# A nanobody against dTDP-4-dehydrorhamnose 3,5-epimerase

The starting design is a nanobody that rests all three CDR loops on dTDP-4-dehydrorhamnose 3,5-epimerase from Gammaproteobacteria. Nothing here is measured: structures and binding effects alike are computational predictions.

Target: MAGIDLPFVQDNHSRSSESVLRVLHFQKTKPQGKLVRVVRGEVFDAIVDIRKGSSTYGQWIGVTLSEENKSQLWVSPRLAHGFAVLSDTADFEYKCKGYYDPSDEGGLIWNDPDVGVEWPTGIEPI

Starting design: QVQLVESGGGSVQAGGSLRLSCAASGQTDYLQTMGWFRQAPGKEREGVAALRIISGRTYYADSVKGRFTVSLDNAKNTVYLQMNSLKPEDTALYYCAASWYASGLVFEPEQYDYWGQGTQVTVSA

Co-folded model of the target and the binder:
């Protein structure tokens, strides 16, 4: 897989209730790639290109991940990432390339008008 | 790390103009917001103007709307504050600030990760 040259160093499992994250997150100087899947429930994942100079700078994509569709999402390093749980609860599994450093985190608010992510209707931010 | 260096301060008569510059260096690629703050003697630091880097959207305090303009030169990593129709109450130490976070709370000092040393603006009656 081109562009992925670090080993997966962390496996995580978490459970979240229905919500929209208030912040889409990214690592500034210590990029972390994530392979995300949903093993129970359904989630809308949003990725935003916040890399100045990229041909897709300021653009976003949304992907629905669910236990039914079994889709996986690779979140490239240096992209901002957030999600909304569409089911009552959802169980995530994700593997990381590169280590998470909370002191290296930046973000943008979920409804940033300059990016304009179109979240599924009826979801309230936490 | 990000370093911010302000310049362009000085003394002018009321009604005059000044242009402040803030040169950013270091790891600037992921900055989300840059802002200008000011602090007069004996007063709290207050937000003046801010710019959302990804879109160029600008924000102004009510006290400076129509007189001040913030802009960004991406090629030079430099944000400017054009100050027109200056008043004695604009006298203050002006600071540039930058944040890796875009929250819409652009005039809250706590939202900013990096600060410059400040440049003095003095407006005579």

Numbering is sequential along each chain, without an antibody scheme. In CDR1, Y30 and Q32 lie against target F26. In CDR2, R52 and R57 form salt bridges with target D112 and D114, respectively. In CDR3, W100 and A102 make backbone hydrogen bonds to the target strand carrying G107 and I109.

Each mutant is compared with the working design, the best so far.

## Y101H and S103I

What do Y101H and S103I do to binding?

Prediction: They greatly impair it.

In CDR3, Y101 touches target V23 and G107, while S103 grazes target I109. The mutant cannot be placed reliably. Histidine's smaller ring or isoleucine's branching might fit poorly, but their effects are inseparable here.

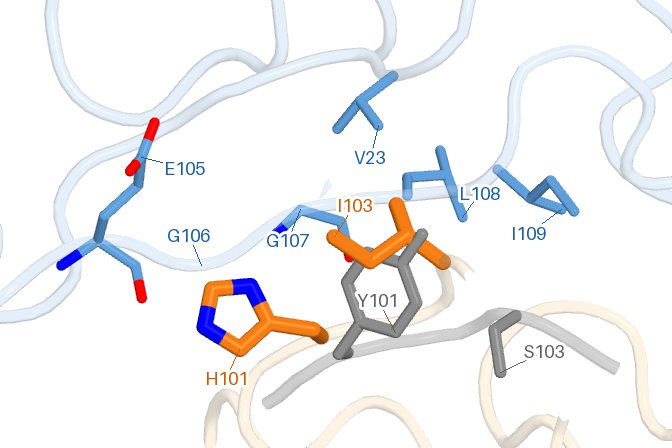
Y101H and S103I near target V23, G107 and I109, with old side chains gray, new ones orange and target residues blue. Dashes in these pictures mark polar contacts in a single prediction; the text counts only contacts that most of the models share.

## Y101W

Weaker or stronger: the binder with Y101W?

Prediction: Stronger.

Tryptophan keeps tyrosine's contacts with target V23 and G107 and adds H25, E105 and G106. Glycines leave backbone exposed, which the broader ring probably covers better. This becomes the working design.

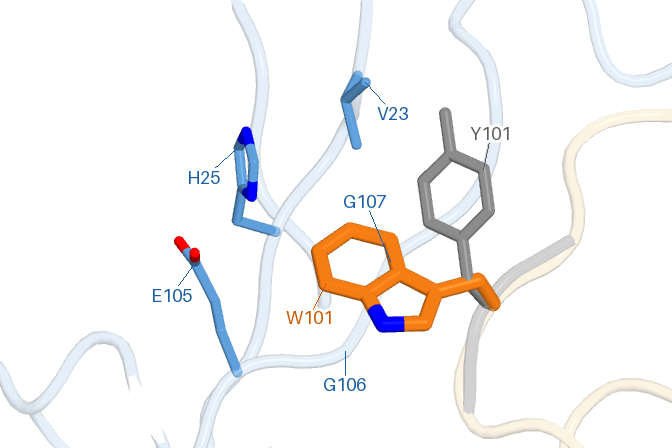
Y101W with target V23, H25 and E105–G107.

## D29W

What follows from D29W for target engagement?

Prediction: Probably much weaker engagement.

D29 in CDR1 only brushes target I50 and K52. Exchanging its charge for a large ring leaves no dependable pose, and those faint contacts do not explain why.

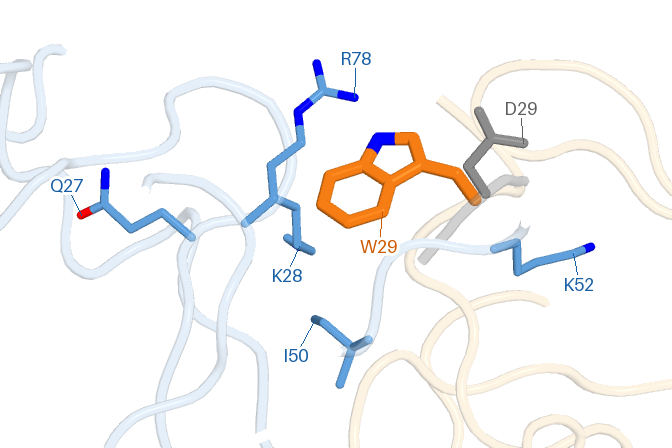
D29W near target I50, K52 and R78.

## Q32L

Does the Q32L mutant hold the target as well as before?

Prediction: No, far less well.

Q32 leans on target F26. Leucine would ordinarily suit an aromatic neighbor, yet the binding position becomes uncertain and the cause is unclear.

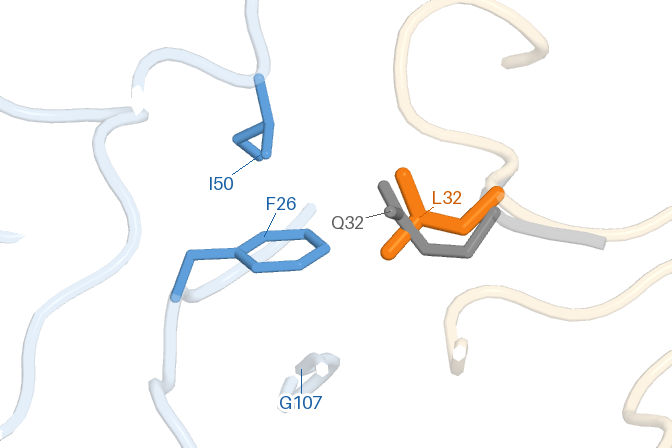
Q32L beside target F26 and I50.

## S55N and A102W

Do S55N and A102W weaken the interaction?

Prediction: Yes, severely.

S55 in CDR2 hydrogen-bonds to target D114, and A102 sits against target L108 while pairing with the strand. No credible pose emerges. Tryptophan could crowd that pairing, or asparagine could disturb the hydrogen bond.

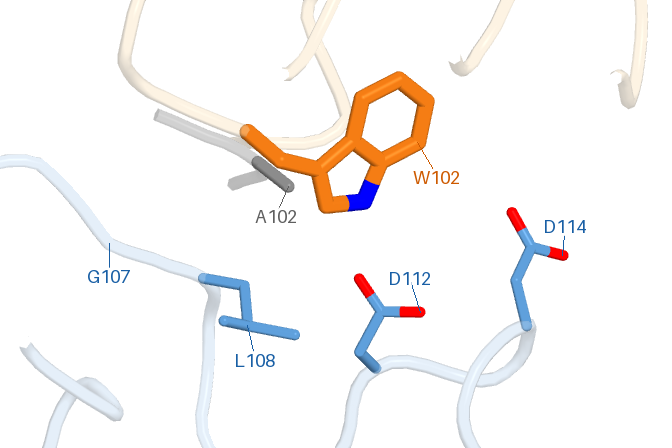
A102W near target G107, L108 and D114.

## Y30D, S55R and A102K

How do Y30D, S55R and A102K affect binding?

Prediction: They impair it sharply.

Y30 touches target F26, I50, R51 and R78, hydrogen-bonding to the last. Aspartate removes its ring, while long, positive side chains replace the small S55 and A102. Any of these could account for the unresolved pose.

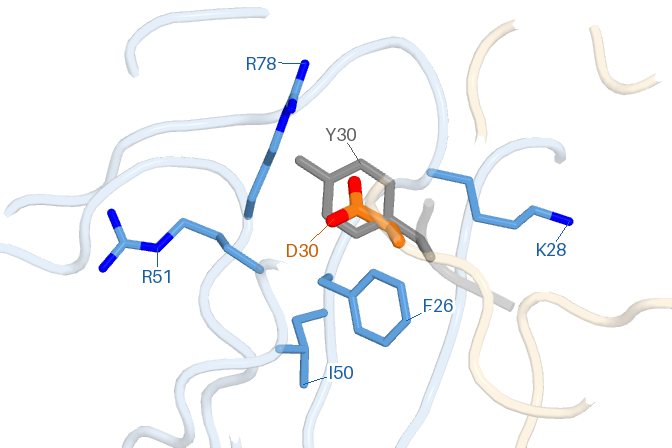
Y30D among target F26, I50, R51 and R78.

## Q32E and I53K

Weaker or stronger with Q32E and I53K?

Prediction: Much weaker.

Glutamate brings charge beside target F26, and lysine replaces a CDR2 isoleucine resting on target K52. The complex is no longer well defined. Burying a charge or pairing like charges could be responsible.

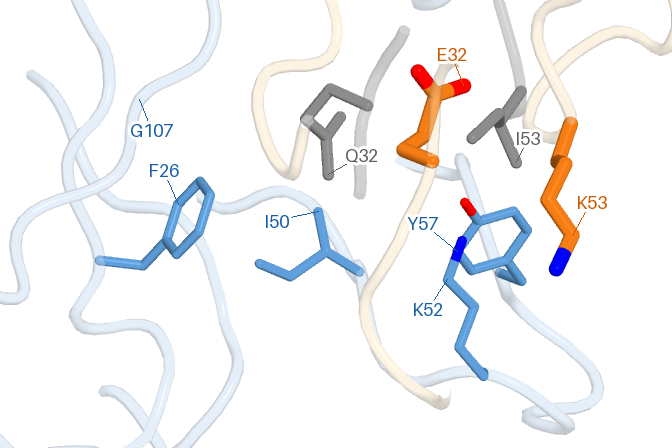
Q32E and I53K near target F26, I50 and K52.

## S103M

What should S103M do to engagement?

Prediction: Probably strengthen it.

Serine hardly reaches target I109, whereas methionine meets V23, L108 and I109. Its flexible, nonpolar chain seems to suit this hydrophobic patch, although binder Y30 loses contact with target R51. The working design gains S103M.

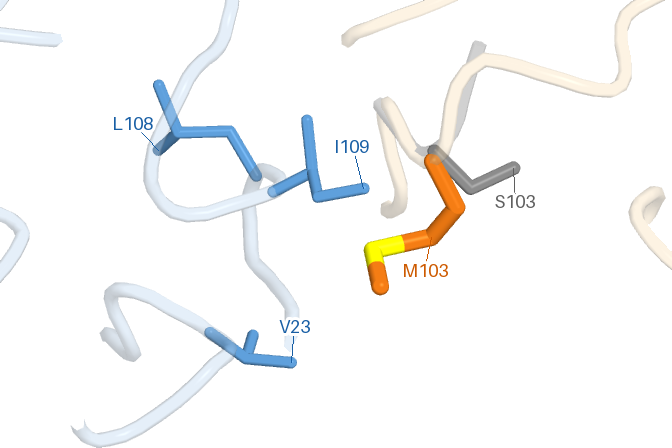
S103M with target V23, L108 and I109.

## Y30R and R57H

Does the mutant with Y30R and R57H hold on as well?

Prediction: No, far less well.

Arginine replaces a ring lying near target K28 and R78, risking repulsion. Histidine, shorter and mostly neutral, is unlikely to preserve binder R57's salt bridge to target D114. With the pose uncertain, neither explanation is established.

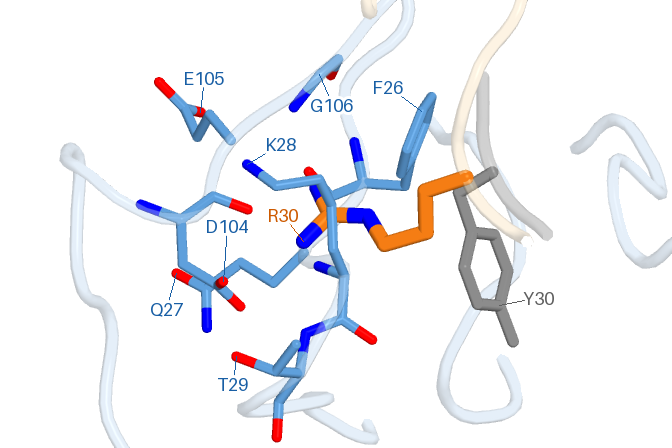
Y30R laid onto the earlier design's pose, near target F26, K28 and E105.

## Y30F, R52S and I54T

Do Y30F, R52S and I54T weaken the interaction?

Prediction: Yes, greatly.

Phenylalanine lacks Y30's hydroxyl, its likely link to target R78. Serine cannot form R52's salt bridge to target D112, and threonine offers less nonpolar surface than I54 to target Y57 and G58. No trustworthy placement remains, and blame cannot be divided.

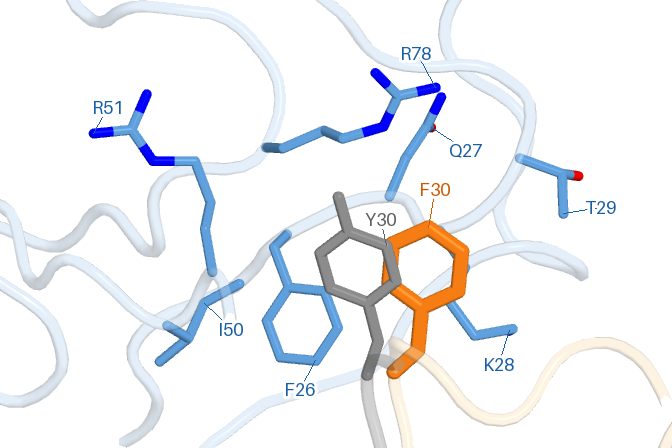
Y30F laid onto the earlier design's pose, near target F26, I50 and R78.

## Q32M

What does Q32M do to binding?

Prediction: It greatly impairs it.

Methionine is nonpolar and about as long as the glutamine touching target F26, yet the mutant finds no convincing pose. That contact offers no explanation.

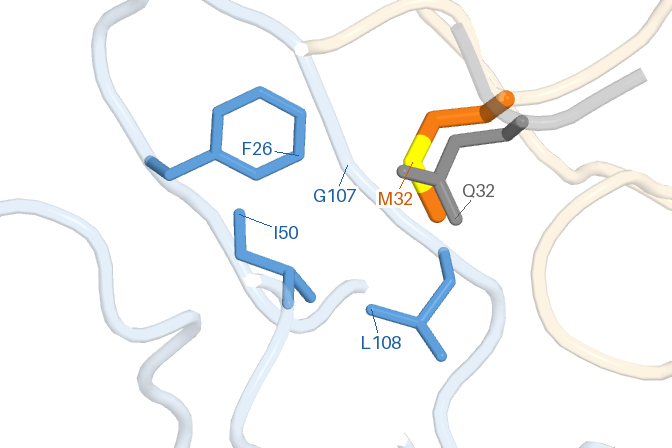
Q32M near target F26, I50 and L108.

## W100S

Weaker or stronger: the binder with W100S?

Prediction: Stronger.

Like tryptophan, serine touches target K28 and makes the backbone hydrogen bond to G107, so the ring appears dispensable. Binder Y30 loses its contacts with target F26 and I50 and its hydrogen bond to R78. The contacts leave the gain unexplained, but W100S joins the working design.

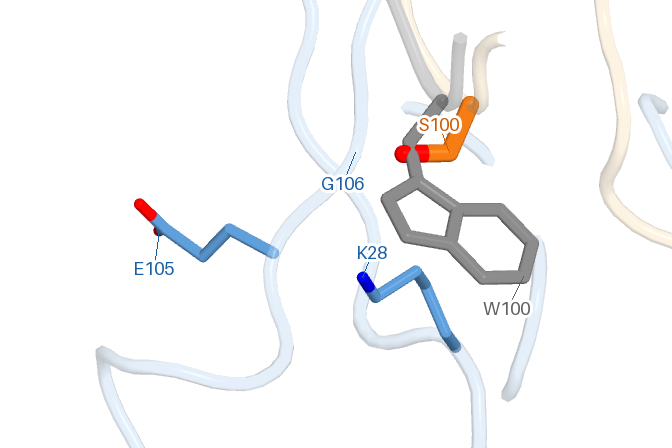
W100S beside target K28, E105 and G106.

## R52K

What is the consequence of R52K for engagement?

Prediction: Probably weaker engagement.

Lysine keeps the salt bridge to target D112 but gives up arginine's contact with D114. Binder S55 and N74 lose hydrogen bonds, and M103 leaves target L108, despite new contacts in CDR1. Arginine's broad charged tip may span the two aspartates better.

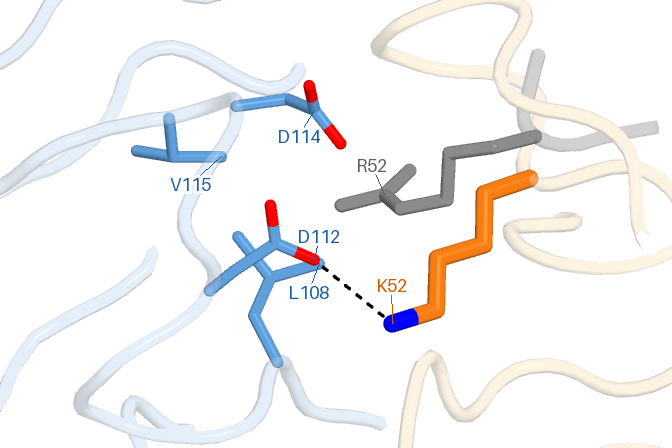
R52K near target D112, D114 and V115.

## D29W and Q111E

Does the mutant with D29W and Q111E hold on as well?

Prediction: Yes, and even better.

Where aspartate made only glancing contacts, W29 lies against target K28, I50, R51 and R78 and makes a backbone hydrogen bond to K52. Aromatic rings often sit well against lysine and arginine. Binder Y30 regains target F26, and binder D113 forms a salt bridge with target K28. Position 111 in CDR3 has no lasting target contact either way.

Both mutations are kept. D29W alone fared badly earlier, so the difference may come from Q111E, S103M or W100S.

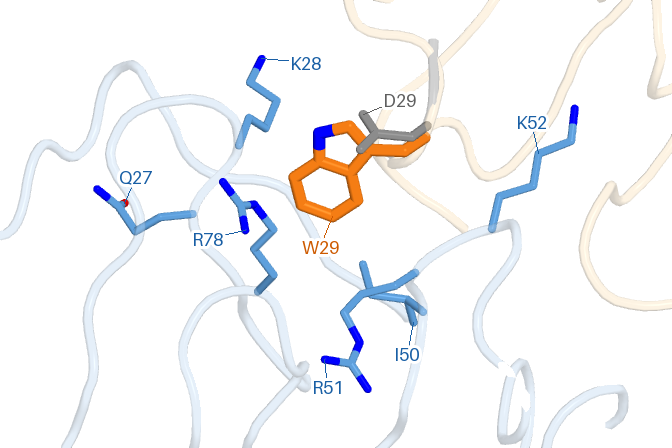
D29W among target K28, I50, R51, K52 and R78.

## Q32L, I53P and Y59L

Do Q32L, I53P and Y59L weaken the interaction?

Prediction: No, it tightens.

L32 keeps target F26 and adds I50, both nonpolar partners. In CDR2, position 53 trades target K52 for a light touch on Y57, and position 59 loses its faint contact with target D114. Binder R52 gains a salt bridge to target D114, while I54 gains target I50 and a backbone hydrogen bond to Y57.

Proline may reshape the loop, but no mutation earns sole credit. All three are kept, including Q32L, which scored poorly alone in an earlier background.

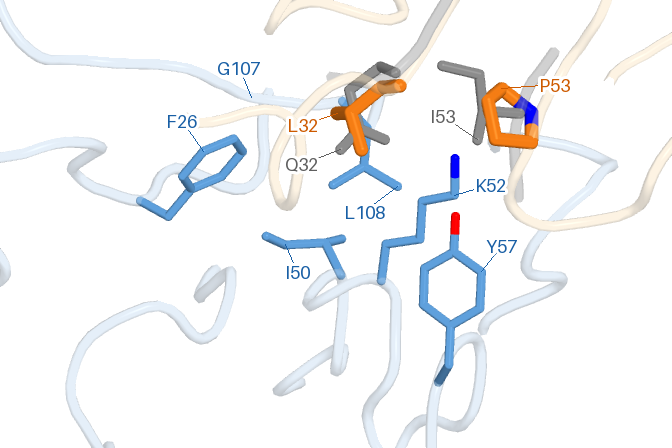
Q32L and I53P near target F26, I50, K52 and Y57.

## What this target wants

The best design carries D29W, Q32L, I53P, Y59L, W100S, Y101W, S103M and Q111E. It is predicted to bind far better than the start, with a confidently modelled interface.

Final design: QVQLVESGGGSVQAGGSLRLSCAASGQTWYLLTMGWFRQAPGKEREGVAALRPISGRTLYADSVKGRFTVSLDNAKNTVYLQMNSLKPEDTALYYCAASSWAMGLVFEPEEYDYWGQGTQVTVSA

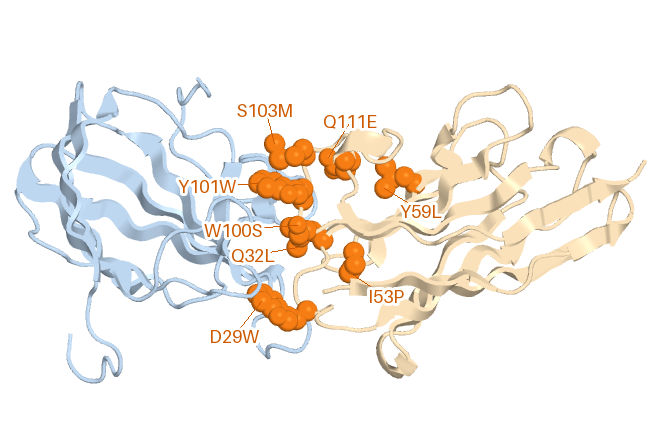
The final complex, with the target pale blue, the binder pale orange and side chains that differ from the start as orange spheres.

In CDR3, the predictions favor backbone pairing through small residues at 100 and 102, a broad aromatic at 101 over target E105–G107, and a flexible hydrophobe at 103 against target V23, L108 and I109.

In CDR2, they favor R52, S55 and R57 facing target D112 and D114, with nonpolar I54 against target I50 and Y57. In CDR1, they favor W29, Y30 and L32 around target F26, K28 and I50, though W29 and L32 succeed only alongside other mutations.

They argue against lysine at binder position 52 and against transplanting W29 or L32 alone. More tentatively, since these appear only in combinations, they disfavor bulk at 55 or 102 and charge at 30, 32 or 53.